# Fitting a helical minibinder to lambda protein D

How do two helices hold on to a surface that mixes acidic side chains, exposed backbone and small nonpolar patches? Polar groups need partners to make up for the water they lose, while nonpolar patches need a close fit. That is the problem posed by bacteriophage lambda head decoration protein D.

Our target: MSMNLTPEKFSYEPEYLLAGTDIRVTTAIKKAAATLKAGAPVKLDGSGKAAPVAKADGTTGLYGIATEDFKSGEDAVIYLTGEFFADHLALETGVTAASLEVAFRNIGIFLK

Our starting minibinder: MSFSEEDLRLFFLELIYLARRYVKKIAEKNGLTKVERHKILTQILEILQEARKYFIRELRKEKQ

Backbone model:
């Protein structure tokens, strides 16, 4: 006898920012100065608000990685430390994971 | 055959993704903010990290 319908879905949720648990994951809350995509490298601007890192920023003000999507003006939850997959970052045009790696490591974020 | 350290690492990583998915579902159903959801998830991550560390230490003792 067939029991049930197939499961609703096997949705593979690609929120695979976290690459491991050898480094304690910590977070902070910052007001978003602009839209943040999940996995975006985050800088703090001159008023302490979270914004996505752009090419022109280099590594200036690098603060963490956005935990999910946030709208401008929203309280954003930002990863401060941990191990993250480099190829799962949501990078602005012209930004590479390699360009941020050393600065991330200096603040306790390890790209895998 | 026992679990390898890599097997435990992958198992706990899957538990984290599962927890994130269901905590999100439950939090959204109950009208929790993203901040409130992440507070819960962070507590769960800390517990899972400590549990994994414990099991890694026990596996290493058995190899001694």
């Amino acid at each position: 006898m067939s029991m049930n319908l197939t499961p609703e879905k096997f949705s593979y949720e690609p929120e695979y920012l976290l690459a491991g648990t050898d480094i304690r994951v910590t977070t902070a809350i910052k007001k978003a100065a602009a839209t943040l995509k999940a996995g975006a490298p985050v800088k703090l601007d001159g008023s302490g608000k979270a914004a996505p890192v752009a090419k022109a920023d280099g590594t200036t003000g690098l603060y963490g990685i956005a935990t999910e999507d946030f709208k401008s003006g929203e309280d954003a939850v930002i990863y401060l430390t941990g191990e993250f997959f480099a190829d799962h970052l949501a990078l602005e045009t012209g930004v590479t994971a390699a360009s941020l790696e050393v600065a991330f490591r200096n603040i306790g974020i390890f790209l895998k | 055959m026992s679990f390898s350290e890599e097997d435990l690492r992958l198992f706990f990583l899957e538990l984290i993704y599962l927890a994130r998915r269901y905590v999100k579902k439950i939090a959204e159903k109950n009208g929790l903010t993203k901040v409130e959801r992440h507070k819960i998830l962070t507590q769960i991550l800390e517990i899972l990290q400590e549990a994994r560390k414990y099991f890694i230490r026990e596996l290493r003792k058995e190899k001694q």

Every structure and binding outcome here comes from computational prediction, with nothing measured. Replacements are always in the binder, and each design is compared with the best so far, the incumbent.

## 1. Tyr17His + Arg20Gly

We begin on the first helix. Tyr17 rests on target Tyr16 and hydrogen-bonds to the target's Leu18 backbone, while Arg20 reaches target Glu15 and the Thr67 backbone. For this pair, predicted binding is steady, so the starting design stays. His17 preserves tyrosine's contacts, and Gly20 makes no lasting ones.

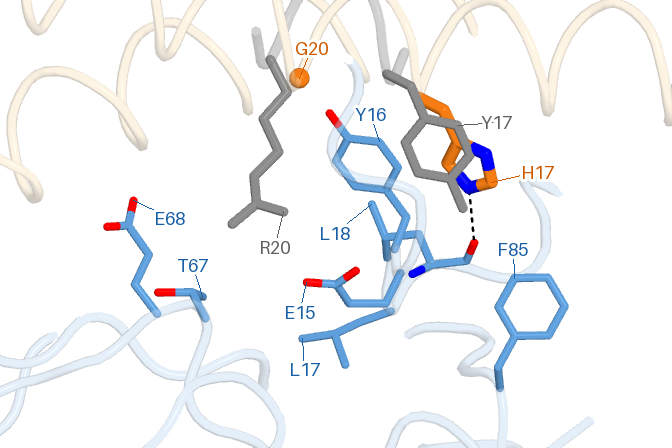
Tyr17His + Arg20Gly, with old side chains gray, new ones orange, and target residues including Tyr16, Leu18 and Thr67 blue. The close-ups each come from a single predicted structure, whose polar contacts are dashed; the description keeps to bonds found in a majority of the models.

## 2. Leu13Phe + Tyr17Phe + Lys34Glu

Leu13 touches target Ala19, and Tyr17 target Tyr16 and Leu18. Lys34, on the second helix, lies along the target's Glu68–Phe70 loop and pairs with its Glu74. In the model, these replacements hurt binding badly. No reliable bound arrangement emerges, so contacts cannot tell us which is responsible.

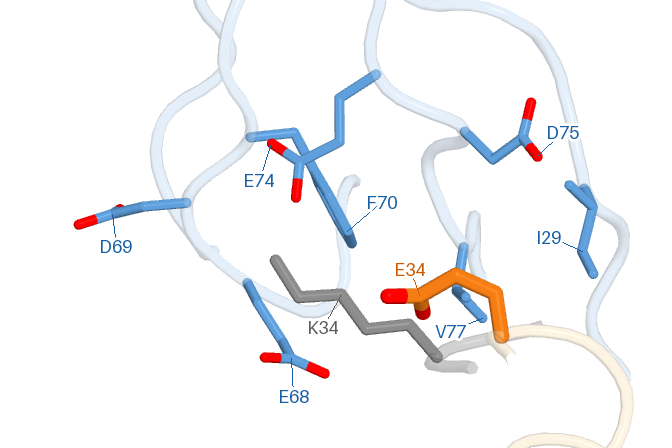
Lys34Glu near target Glu68, Asp69, Phe70 and Glu74.

## 3. Tyr17His

Now we change only the ring that meets target Tyr16 and Leu18. Here is the call: predicted binding is up, and this becomes the incumbent. Histidine keeps the packing and the backbone hydrogen bond, while binder Leu13 gains target Phe85 and binder Ile16 gains target Leu18 and Gly20. The smaller ring may let the helix settle closer, a benefit that Arg20Gly apparently cancels in design 1.

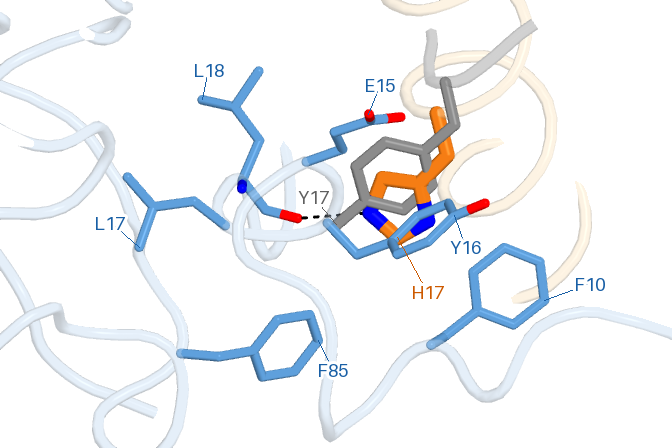
Tyr17His beside target Tyr16, Leu18 and Phe85.

## 4. Leu13Ala + Arg21Glu

Leu13 now sits against target Ala19 and Phe85, and Arg21 hydrogen-bonds to target Tyr16. For this pair, computed binding is much lower. The binder cannot be placed with confidence. Lost nonpolar bulk and a new acid near an acidic surface are both plausible causes.

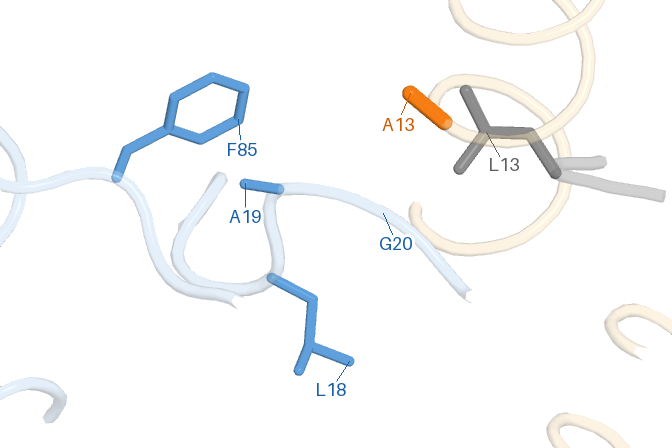
Leu13Ala near target Ala19 and Phe85.

## 5. Lys24Arg + Thr42Leu + Arg52Lys

Lys24 has no stable partner. On the second helix, Thr42 grazes target Val25 and Thr27, and Arg52 forms a salt bridge with target Asp22. Evaluated together, the replacements help predicted binding, and all three join the incumbent. Leu42 fits against both strand residues, Lys52 keeps the bridge, and binder Arg24 remains unengaged. Better nonpolar packing is the likely explanation, although leucine is not tested alone.

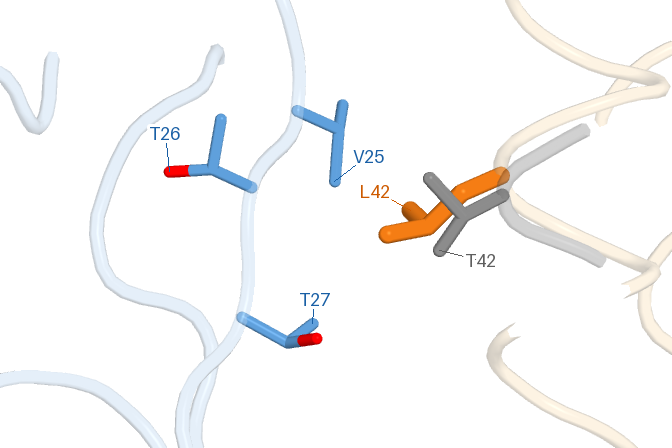
Thr42Leu beside target Val25, Thr26 and Thr27.

## 6. His38Tyr + Glu46Asp + Lys52Leu

His38 lies against target Thr67 and Val77 and hydrogen-bonds to target Glu68. Glu46 and Lys52 pair with target Arg24 and Asp22, respectively. The call here is that modelled binding is down. Tyr38 adds contacts and Asp46 keeps its salt bridge, but Leu52 only brushes the surface. Losing the charge pair at Asp22 may be the cost.

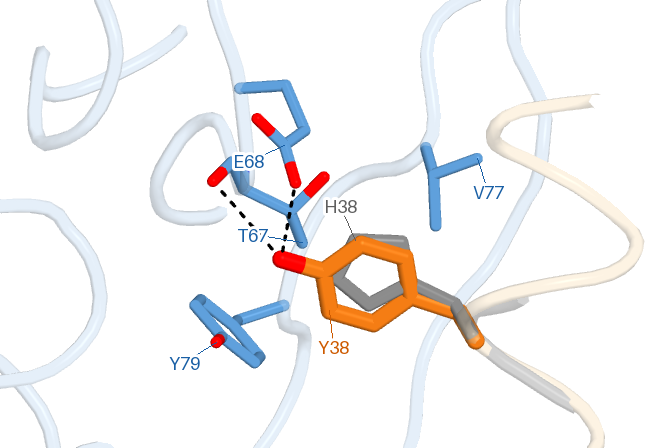
His38Tyr among target Thr67, Glu68, Val77 and Tyr79.

## 7. Arg20Glu + Arg37Ser

Both arginines form salt bridges with target Glu68. With both replaced, predicted binding holds about level, and the incumbent stays. Ser37 loses contact, Glu20 hydrogen-bonds to the target backbone at Leu17 and Leu18, and binder Arg24 takes over at Glu68. That rearrangement may compensate for the losses.

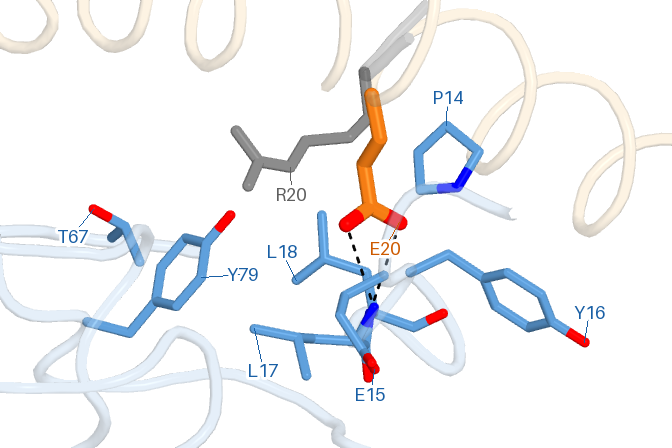
Arg20Glu near target Tyr16, Leu17 and Leu18.

## 8. Lys34Ser + Gln49Leu

Lys34 bonds to target Glu74 and the Asp69 backbone, while Gln49 hydrogen-bonds to target Thr21 and Asp22. This combination severely hurts computed binding. Ser34 trades its old bonds for one to target Glu68, and Leu49 touches Thr21 without hydrogen bonding. Covering a polar loop with hydrocarbon may be costly, though either replacement could contribute.

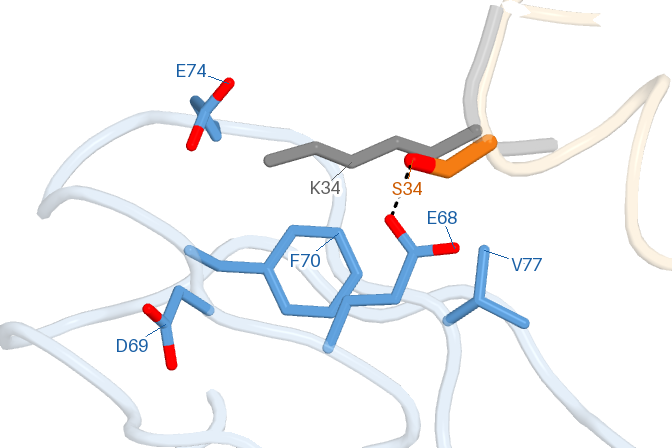
Lys34Ser near target Glu68, Phe70 and Glu74.

## 9. His17Val

His17 leans on target Tyr16 and bonds to the target's Leu18 backbone. Here is the call for valine: predicted binding is down. Val17 touches target Glu15 and Tyr16, but the hydrogen bond is gone. Both tyrosine and histidine supply it, which suggests that this position needs more than packing.

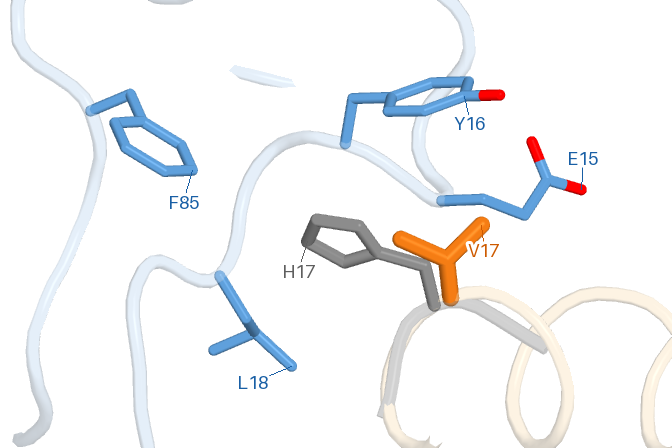
His17Val beside target Glu15, Tyr16 and Leu18.

## 10. Arg20Gln + Arg24Lys

Arg20 contacts target Glu15, Thr67 and Glu68, while binder Arg24 has no regular partner. For this pair, expected binding is essentially unchanged, and we keep the incumbent. Gln20 merely skims the target and Lys24 stays free, so the bonds made by Arg20 seem dispensable here.

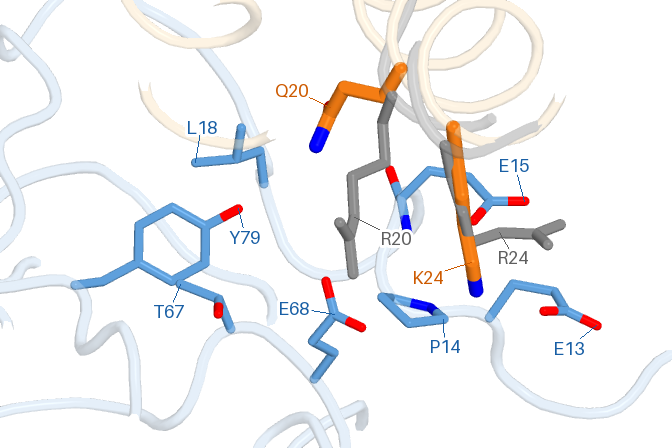
Arg20Gln + Arg24Lys near target Glu15, Leu18 and Glu68.

## 11. Lys34Asp

Next we reverse the charge that pairs with target Glu74. This neither helps nor hurts predicted binding, and is not carried forward. Asp34 still rests on target Phe70, but sits near the like charge of target Glu68. The contacts do not explain this tolerance, which cautions us against blaming designs 2 and 8 simply on the missing lysine.

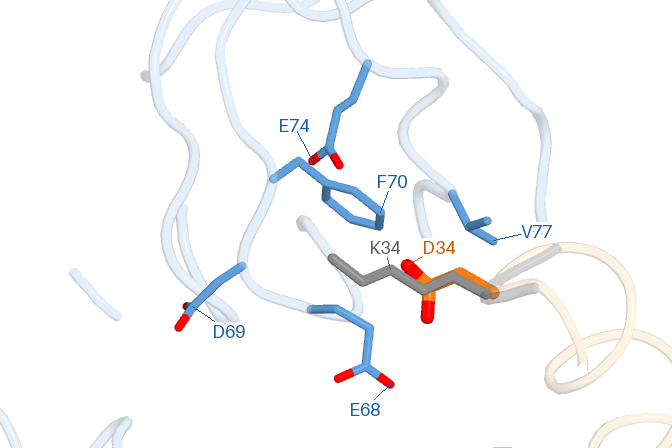
Lys34Asp near target Glu68, Phe70 and Glu74.

## 12. Leu13Val + Arg37Ala + Leu45Met

Leu13 covers target Ala19 and Phe85, Arg37 pairs with target Glu68, and Leu45 meets target Thr21 and Val25. The call is that modelled binding is sharply down. Val13 loses Phe85, Ala37 disengages, and Met45 keeps only Val25. Designs 2 and 4 also replace Leu13 and fall steeply, so leucine's shape probably matters, though other replacements accompany it each time.

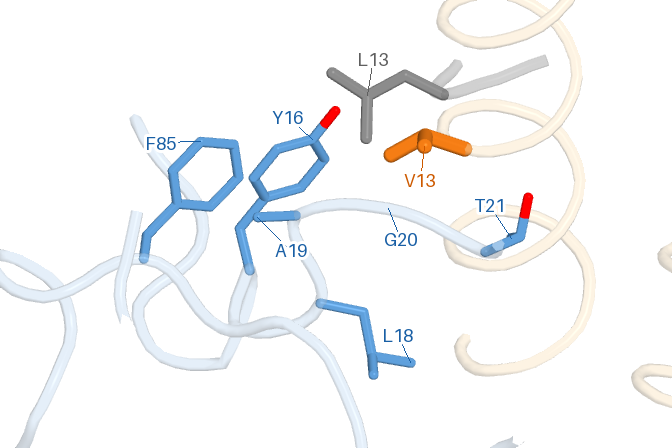
Leu13Val near target Ala19, Gly20 and Phe85.

## 13. Arg24His + Leu42Lys

Binder Arg24 is unengaged, and Leu42 lies across target Val25 and Thr27. For these replacements, predicted binding is lower. His24 finds target Pro14, while Lys42 gives up the strand packing and approaches the target's own Arg24. Lost packing and repulsion between positive charges are the likely penalties.

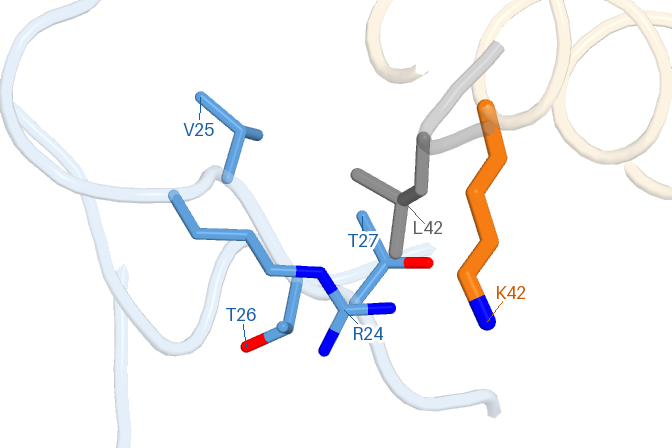
Leu42Lys beside target Arg24, Val25 and Thr27.

## 14. Arg21Tyr + Arg24Asn

In the incumbent, Arg21 rests on target Glu15 and binder Arg24 lacks a partner. Replacing both hurts computed binding. Tyr21 shifts to target Tyr12, Asn24 stays free, and the second helix loses some packing on target Glu68 and Val77. Removing two positive charges near an acidic surface may contribute.

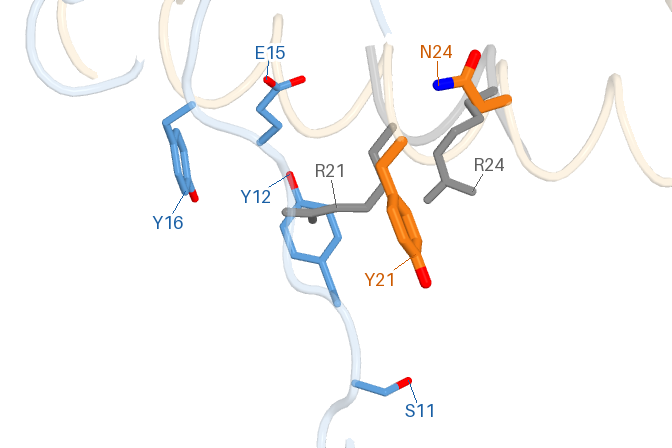
Arg21Tyr + Arg24Asn with target Tyr12, Glu15 and Tyr16.

## 15. Arg24Phe

What about an aromatic ring in place of that unengaged arginine? Here is the call: predicted binding is flat, and the incumbent stands. Phe24 settles on target Glu68 as binder Arg37 and His38 lose their packing there, apparently an even exchange.

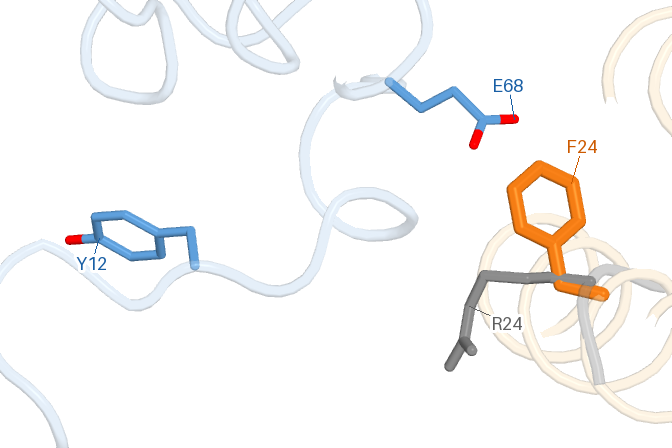
Arg24Phe with target Tyr12 and Glu68.

## 16. Arg37Gln + Gln49Arg

Arg37 pairs with target Glu68, and Gln49 hydrogen-bonds to target Thr21 and Asp22. For this pair, predicted binding is higher, and both are kept. Gln37 hardly reaches Glu68, but binder Arg24 picks up the salt bridge. Arg49 bonds to the Thr21 backbone and lies against target Arg24 despite their like charges. Its reach and hydrogen bonding may outweigh that repulsion, but we cannot credit either replacement alone.

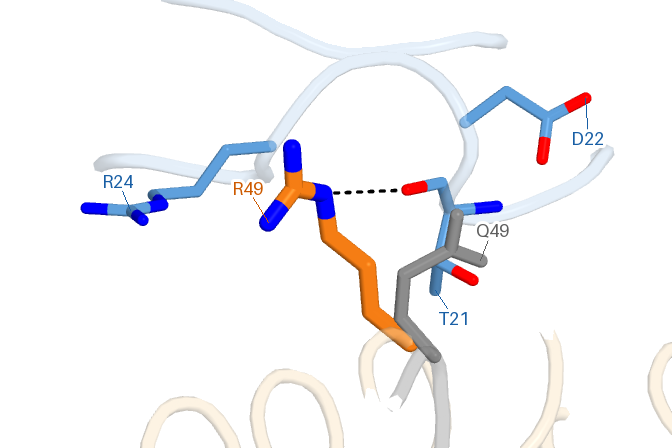
Gln49Arg beside target Thr21, Asp22 and Arg24.

## What this target wants

Design 16 is the best overall, with a confidently modelled interface and predicted binding far above the start. It carries Tyr17His + Lys24Arg + Arg37Gln + Thr42Leu + Gln49Arg + Arg52Lys.

Its sequence: MSFSEEDLRLFFLELIHLARRYVRKIAEKNGLTKVEQHKILLQILEILREAKKYFIRELRKEKQ

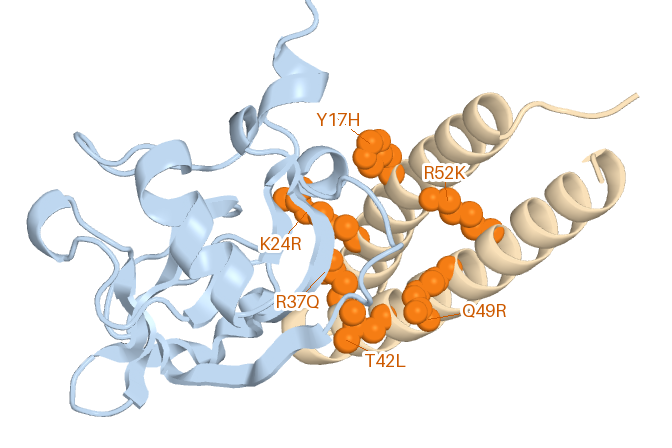
The final complex, with the target pale blue, the binder pale orange, and side chains that differ from the start as orange spheres.

On the binder's first helix, the predictions favor leucine at 13 against target Ala19 and Phe85, and a compact hydrogen-bonding ring at 17 for the target's Leu18 backbone. His17 is the only gain traced to a single replacement. Binder Ile16, never varied, packs alongside, and arginine appears preferable at 21.

On the second helix, they favor leucines at 42 and 45 around target Val25, a long hydrogen-bond donor at 49 for target Thr21, and a positive charge at 52 for target Asp22. These preferences are inferred from combined replacements. Binder Val35 and His38 cover target Val77, and binder Glu46 pairs with target Arg24.

Binder positions 20, 24, 34 and 37 look more forgiving, perhaps because several can serve the acidic loop around target Glu68. The predictions argue against resizing Leu13, giving up the hydrogen bond at 17, placing lysine at 42, or putting plain hydrocarbon at 49 and 52. They favor a binder that brings leucines to the nonpolar patches and polar partners to the exposed backbone.